The target was a chagasin domain-containing protein of the I42 proteinase inhibitor family, from Silvanigrellales. Its binding site spanned several strands and neighbouring loops, with a mix of charged, polar and hydrophobic side chains.

Target sequence: MKKLTALATLCLSAPFLLAGCTSSSRTYELPKQADYQGYEIIDGVDKDTVSIEADKGDKIAVVIRDISTTAYSYIEPRYSNSMVTYEGSSKCCTPSSLLMGASGNAVYKFSFLGKGKTTIKIIARHKGESTTANSLDSDKVFTINVEVD

Starting minibinder, 92 residues: NKYKRKYLRIEKKDGEIDVFLNLNKETGALIFVISYWPKSKKSSPEIMIMLSFPKLNKKELEEAVKEKLEEFEELKKEKKKIMEFVKKFLNQ

The predicted pose of the binder on its target:
Amino acid sequence: MKKLTALATLCLSAPFLLAGCTSSSRTYELPKQADYQGYEIIDGVDKDTVSIEADKGDKIAVVIRDISTTAYSYIEPRYSNSMVTYEGSSKCCTPSSLLMGASGNAVYKFSFLGKGKTTIKIIARHKGESTTANSLDSDKVFTINVEVD
Amino acid sequence: NKYKRKYLRIEKKDGEIDVFLNLNKETGALIFVISYWPKSKKSSPEIMIMLSFPKLNKKELEEAVKEKLEEFEELKKEKKKIMEFVKKFLNQ
Repeated sequence: MKKLTALATLCLSAPFLLAGCTSSSRTYELPKQADYQGYEIIDGVDKDTVSIEADKGDKIAVVIRDISTTAYSYIEPRYSNSMVTYEGSSKCCTPSSLLMGASGNAVYKFSFLGKGKTTIKIIARHKGESTTANSLDSDKVFTINVEVD
Repeated sequence: NKYKRKYLRIEKKDGEIDVFLNLNKETGALIFVISYWPKSKKSSPEIMIMLSFPKLNKKELEEAVKEKLEEFEELKKEKKKIMEFVKKFLNQ
């Protein structure tokens, strides 16, 4: 099964000689590094999780598919206050075309205070649900696994 | 206050379909969003379609939704329910 190979999945790569040109289906842009000076940009678009290694004091800008135009809203991300500082989020990368079915991305900024392993969760909750519940089975969750050296 | 918003969730054994309609009552602008989430997807959907109209036109919305639903088998199977939801929204 070719599952893990698909990491290079931009179809091109590993499957590049297999896929015969599926690359035209959908494209998106990452934010420009100049807009995030001092941050490492992490591509999480259309993924459910990423794993990163960082040093104390490092900053990341994690890019995910923005689903807040749907029935979901992002609530406060969950993270360990002793290891992580949440520096805010913003929207980016809205397609320049008015093509139907296109969506932009959200960028989440974090920095690291302490050594060790930790997990950050970026949570989108259905707008009809309570905002006070700690977690709901229907939540959409992007997970960032971090090891800070 | 300035928005009319309605949601439809269709739960299936293999996943779910989420439908969202949002009308700006001040400008007449409308957004229709539909997404399909297989159970394996946790953060982004497998299919996500957004139709944006600067001014609501009932016929244009219905035709565009019908056309997009036909493009995907996961959505096409629920076409009747989704179209009933859209029509109910437009008639309120």

At the outset, the binder's strands lay against target Ile67, Thr70, Ala71, Tyr72, His126, Lys127 and Lys140, while a binder loop reached target Asp46, Asp48, Val141 and Phe142. Every structure and binding outcome here was computed by a predictive model, not measured. Each mutant was made from the incumbent, the best binder design up to that point.

## Mutant 1: Pro45Phe

Pro45Phe was predicted to bind far more loosely than the incumbent. Binder Pro45 sat in a loop and only grazed target Ile67, and with phenylalanine the complex could not be modelled reliably. So light a contact hardly explains the loss, but the loop may have needed proline's rigidity or lacked room for an aromatic ring.

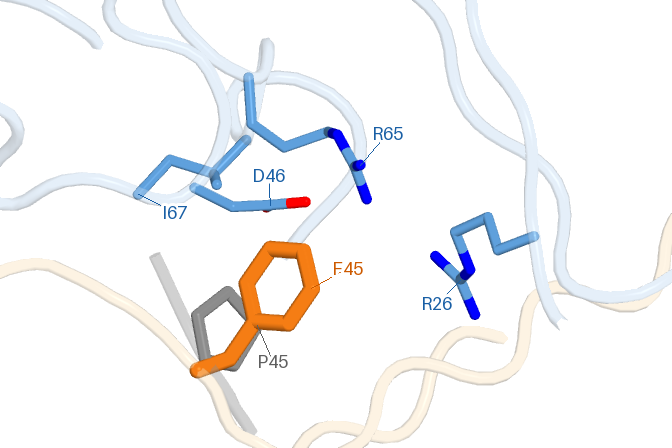
Pro45Phe overlaid on the earlier pose, with the old side chain gray, the new one orange, and target Arg26, Asp46, Arg65 and Ile67 blue. Dashes in these pictures mark polar contacts in a single prediction; the discussion ignores those that don't recur across predictions.

## Mutant 2: Asp18Val

Asp18Val made for a much worse predicted binder. Asp18, on the binder's second strand, had hydrogen-bonded to target Tyr72, whereas the mutant had no dependable placement. Valine's side chain cannot hydrogen-bond, which suggests that a polar partner for the tyrosine mattered.

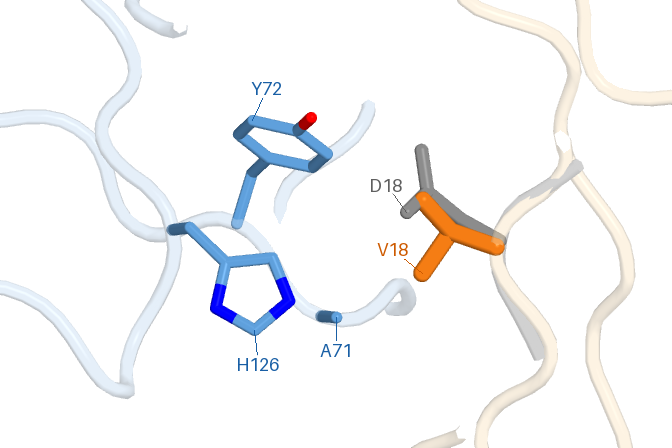
Asp18Val overlaid on the earlier pose, beside target Ala71, Tyr72 and His126.

## Mutant 3: Phe53Tyr

The binder with Phe53Tyr was computed to be comparable to the incumbent and was not kept. Although the pose moved, neither ring at this fourth-strand position touched the target consistently, so the added hydroxyl apparently found no partner there.

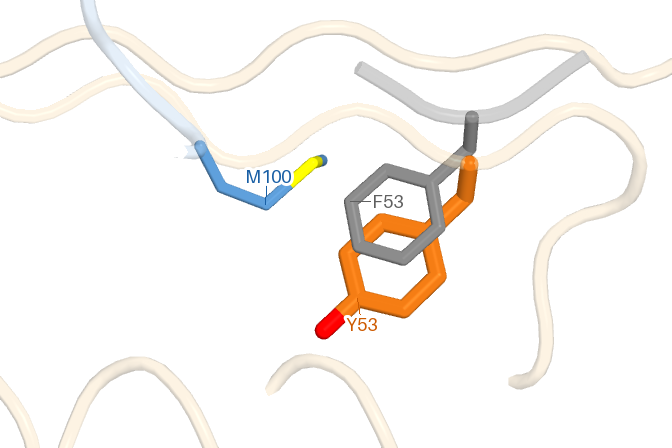
Phe53Tyr with target Met100.

## Mutant 4: Lys42Val

Lys42Val came out far looser than the incumbent in the prediction. Binder loop residue Lys42 had rested against target Asp48 and used its backbone to hydrogen-bond with Asp48 and the backbone of target Val141. The mutant could not be placed with confidence. Valine has the same backbone groups, so the contacts leave this unexplained, though its beta-branching may have disfavored the loop's shape.

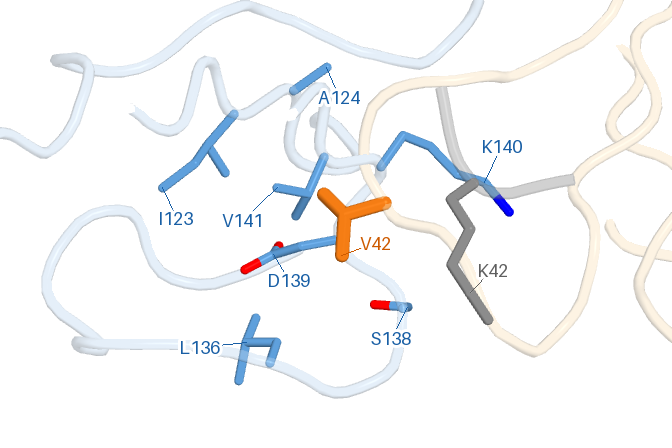
Lys42Val overlaid on the earlier pose, with target residues including Ser138, Lys140 and Val141.

## Mutant 5: Phe20Ile and Met48Arg

Together, Phe20Ile and Met48Arg gave a worse predicted binder. On the binder's second strand, Phe20 had packed against target Thr70 and Ala71, and on its fourth, Met48 had also met Thr70. No trustworthy pose emerged afterwards. Losing the ring or putting a charge into this uncharged patch could each have been responsible.

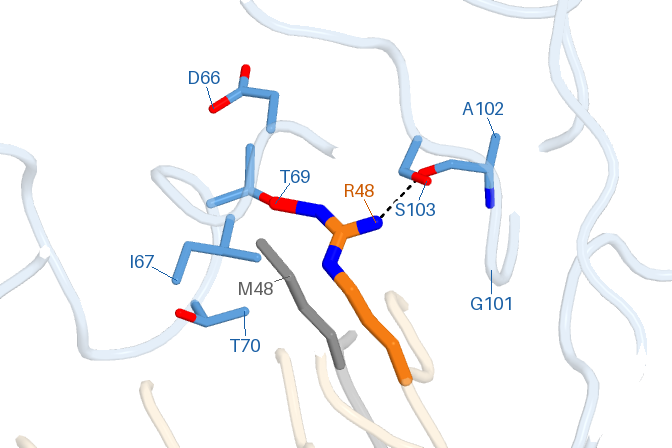
Met48Arg with target residues including Asp66, Ile67, Thr69 and Thr70.

## Mutant 6: Lys42Pro and Ser52Leu

With Lys42Pro and Ser52Leu, the binder was a stronger predicted hit and became the incumbent. Binder Pro42 gave up lysine's backbone hydrogen bonds and only brushed target Asp48 and Lys140. On the fourth strand, Leu52 lightly touched target Met100, where serine had made no lasting contact.

The binder also resettled, bringing its Ser35, Ser43 and Ser44 against target Thr70, Lys140 and Asp46, respectively. Proline may have stiffened the loop and leucine may have added hydrophobic contact, but this mutant could not separate their effects.

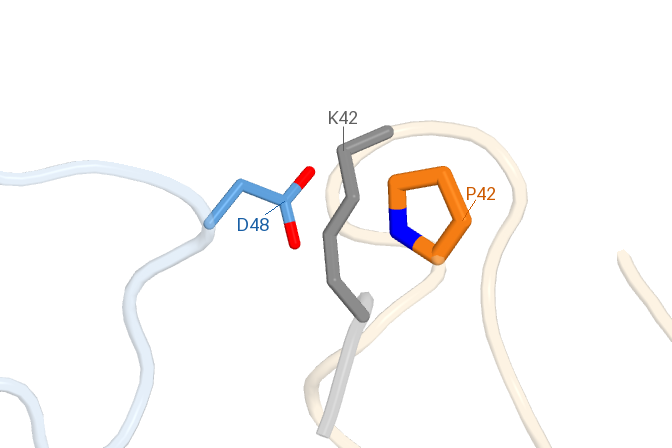
Lys42Pro beside target Asp48, with the old binder overlaid on the new pose.

## Mutant 7: Leu51Met and Phe72Val

The pair Leu51Met and Phe72Val was expected to bind far more loosely than the new incumbent. Neither binder Leu51, on the fourth strand, nor binder Phe72, in a loop, had steadily touched the target, yet the mutant's placement became uncertain. The interface offers no explanation, though the binder's own packing may have suffered.

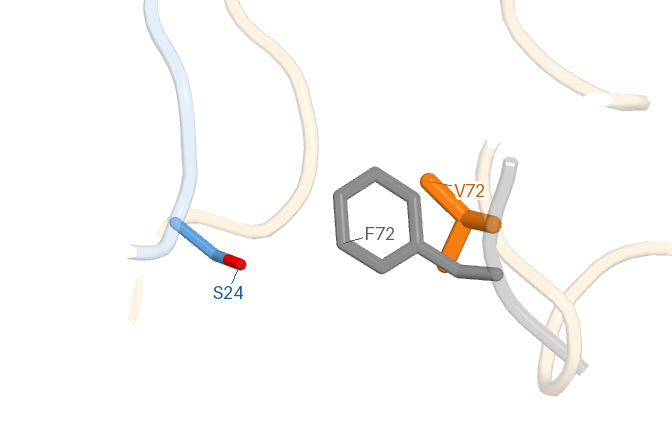
Phe72Val overlaid on the earlier pose, with target Ser24.

## Mutant 8: Val33Asn

Val33Asn made for a better modelled binder and was carried forward. Val33, on the binder's third strand, had leaned on target Thr70. In the adjusted pose, asparagine hydrogen-bonded to the backbone of target Thr69. A short amide seems to have suited this loop by engaging a polar group that valine could not.

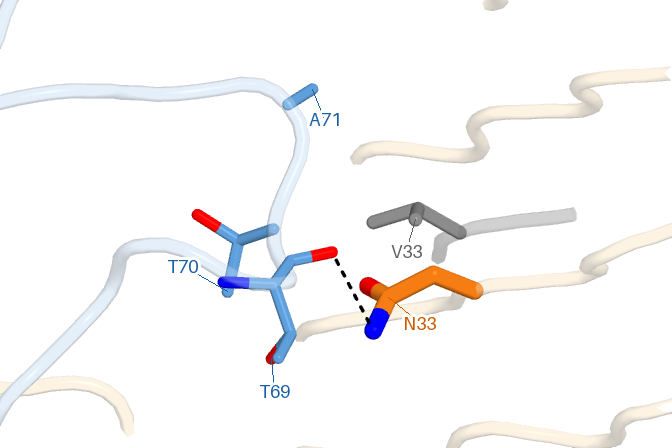
Val33Asn with target Thr69, Thr70 and Ala71.

## Mutant 9: Trp37Thr

The binder with Trp37Thr was a far weaker hit by prediction. From the binder's third strand, Trp37 had covered target Ile67, Thr70, Tyr72 and Lys140, and without it no reliable pose was found. Threonine was probably much too small to replace that broad indole surface.

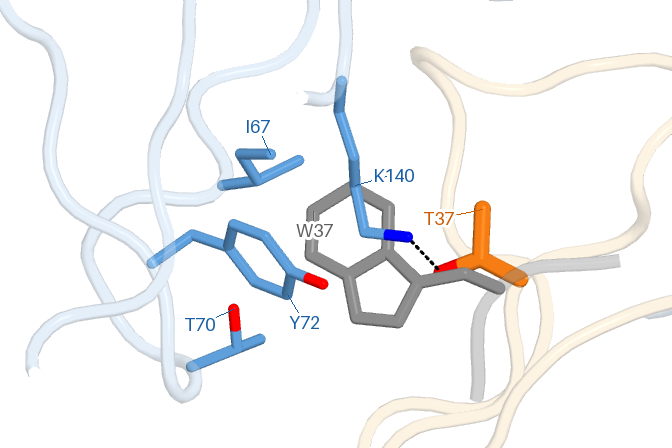
Trp37Thr with target Ile67, Thr70, Tyr72 and Lys140.

## Mutant 10: Pro42Asn and Ile49Tyr

Pro42Asn with Ile49Tyr was predicted to be looser than the incumbent. Binder Pro42 had rested on target Asp48, and asparagine restored backbone hydrogen bonds to target Asp48 and Val141. Fourth-strand position 49 had no consistent target contact before or after.

As the binder moved, its Phe20 gained packing on target Thr69, Thr70 and Lys127. However, its Asp18 stopped packing against target Tyr72, and its Ser35 and Trp37 came off Thr70. Those losses may have outweighed the gains, though neither change can be blamed alone.

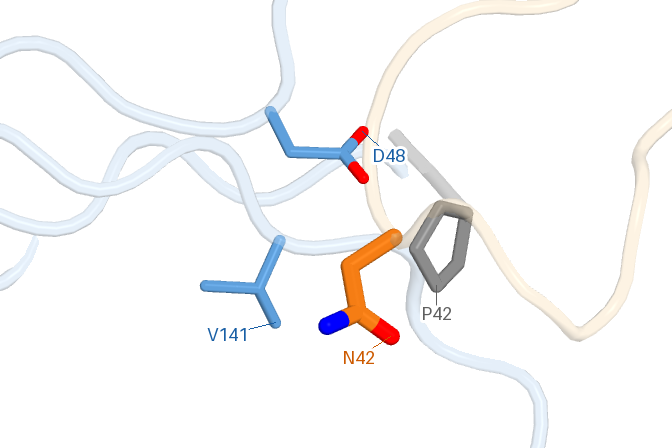
Pro42Asn with target Asp48 and Val141.

## Mutant 11: Phe20Val and Met50Phe

Phe20Val and Met50Phe left predicted binding essentially unchanged, so the incumbent stayed. Despite some repositioning, binder Val20 still met target Ala71, and fourth-strand Phe50 lay on target Thr69 and Gly101 as methionine had. Both positions appeared to tolerate another hydrophobic residue, although opposing effects could have cancelled.

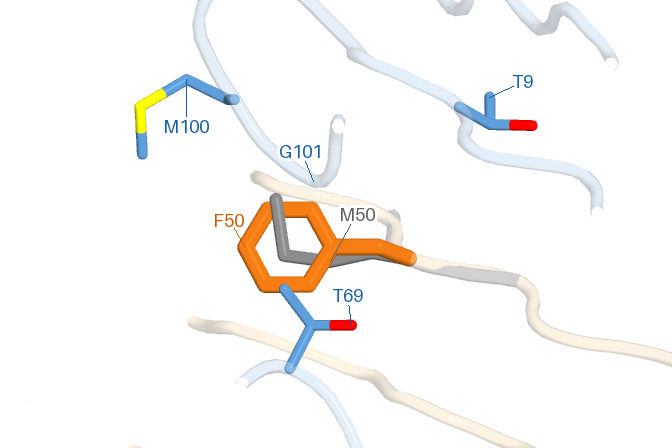
Met50Phe with target Thr9, Thr69, Met100 and Gly101, the old binder overlaid on the new pose.

## Mutant 12: Met50Tyr

With Met50Tyr, the binder was a comparable predicted hit and was not adopted. Tyrosine kept methionine's contacts with target Thr69 and Gly101, while a shift brought binder Asn33 against target Thr70. Position 50 seemed to supply general packing, with no evident benefit from a ring or hydroxyl.

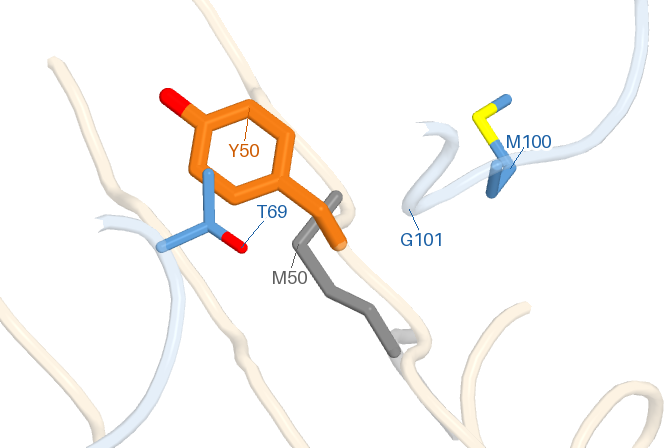
Met50Tyr with target Thr69, Met100 and Gly101.

## Mutant 13: Asn33Gln

Asn33Gln was computed to bind far more loosely than the incumbent. Glutamine retained the hydrogen bond to the backbone of target Thr69 and added packing on Thr69 and Thr70. In the altered pose, binder Ser43 gained a hydrogen bond to the backbone of target Val141, while binder Tyr7 lost target Lys127. These contacts do not readily explain so large a drop, but the extra methylene may have pushed the binder into a poorer fit.

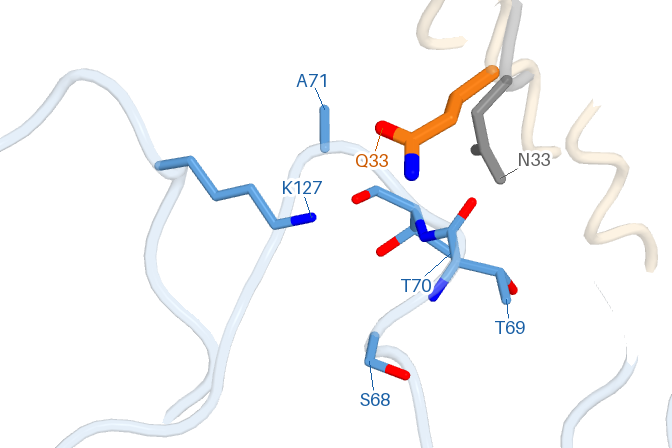
Asn33Gln with target Ser68, Thr69, Thr70, Ala71 and Lys127.

## Mutant 14: Pro42Lys

The reversion Pro42Lys made for about the same predicted binding, and proline stayed. Lysine kept the packing on target Asp48 and recovered its backbone hydrogen bonds to Asp48 and Val141. As the pose moved, binder Asn33 gained a hydrogen bond to target Thr69 and packing on Thr70, but binder Ser43 and Ser44 lost their packing on target Lys140 and Asp46.

Proline was thus dispensable at this stage. That hints that Leu52 contributed to mutant 6, although Asn33 had since changed the background.

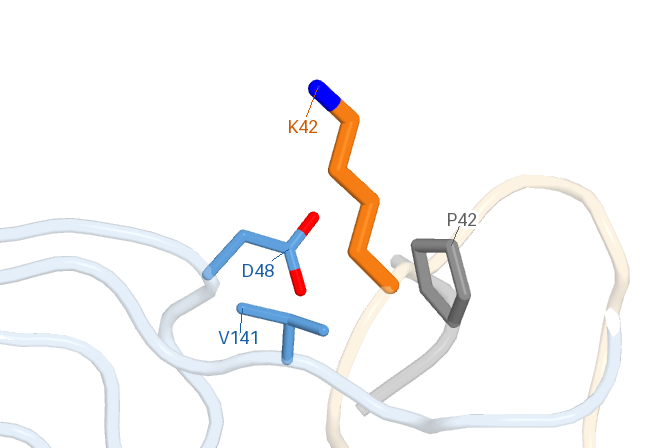
Pro42Lys with target Asp48 and Val141.

## Mutant 15: Lys41Arg

The binder with Lys41Arg was a stronger hit in the model and became the incumbent. Binder loop residue Lys41 had hydrogen-bonded to the backbone of target Asp46, whereas arginine packed against that aspartate and formed a salt bridge. A guanidinium group pairs well with a carboxylate, which plausibly explains the gain. The accompanying shift gave binder Asn33 a further hydrogen bond to target Thr69, while binder Ser35 and Ser44 lost packing on target Thr70 and Asp46.

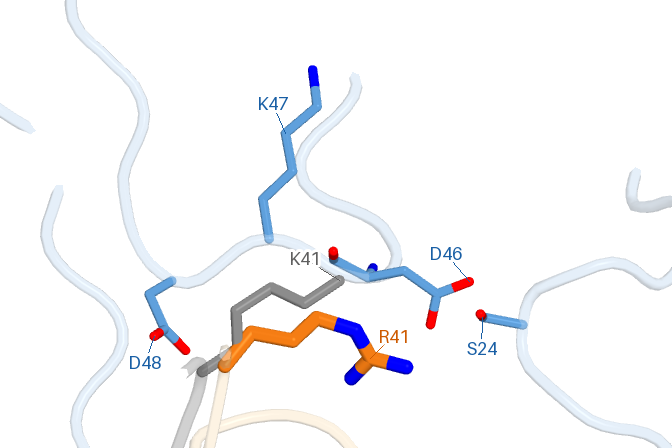
Lys41Arg with target Ser24, Asp46, Lys47 and Asp48.

## Mutant 16: Glu63Lys

Glu63Lys was predicted to be practically indistinguishable from the incumbent and was not kept. The pose moved, but this position on the binder's first helix had no stable target contact with either charge, which probably explains the indifference.

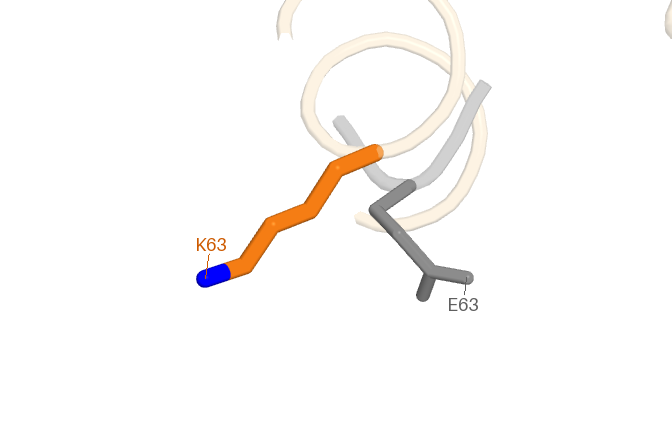
Glu63Lys, with no target residue near enough to draw.

## What the predictions favored

The best design was mutant 15, carrying Val33Asn, Lys41Arg, Lys42Pro and Ser52Leu. It was predicted to bind far better than the start, with a confidently modelled interface.

Final sequence: NKYKRKYLRIEKKDGEIDVFLNLNKETGALIFNISYWPKSRPSSPEIMIMLLFPKLNKKELEEAVKEKLEEFEELKKEKKKIMEFVKKFLNQ

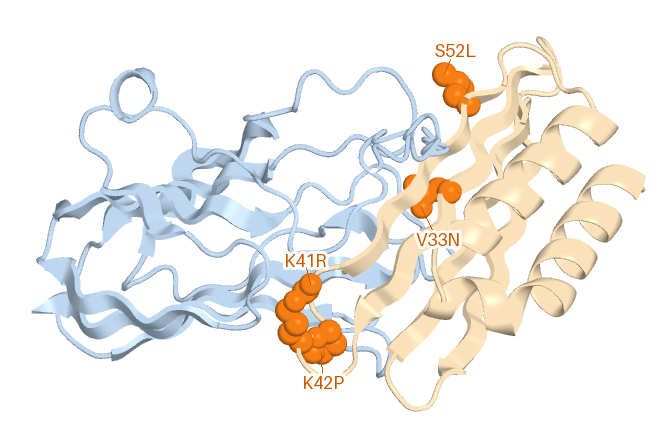
The final complex, with the target pale blue, the binder pale orange and the side chains that differ from the start as orange spheres.

On the binder's strands, the predictions favored a large aromatic, Trp37, across target Ile67, Thr70, Tyr72 and Lys140, a short amide, Asn33, at target Thr69, and Asp18 beside target Tyr72. Binder Glu16 also bonded to target Tyr72 and Lys140, and binder Tyr7 covered target Ala71, His126 and Lys127, though neither was varied. Hydrophobic residues at binder positions 20, 48 and 50 completed the packing, with the clearest latitude at 50.

In the binder's loop, the predictions favored Arg41 against target Asp46 and Pro45 against target Ile67, with proline or lysine at 42. The unvaried Ser43 and Ser44 supplied hydrogen bonds along target Asp46 to Asp48.

The changes to avoid, by prediction, were shrinking Trp37, lengthening Asn33, placing valine at 18 or 42, and replacing Pro45 with a bulky aromatic. Phe20Ile with Met48Arg, Pro42Asn with Ile49Tyr, and Leu51Met with Phe72Val were disfavored as pairs, the last a warning that residues without target contacts are not always free to change.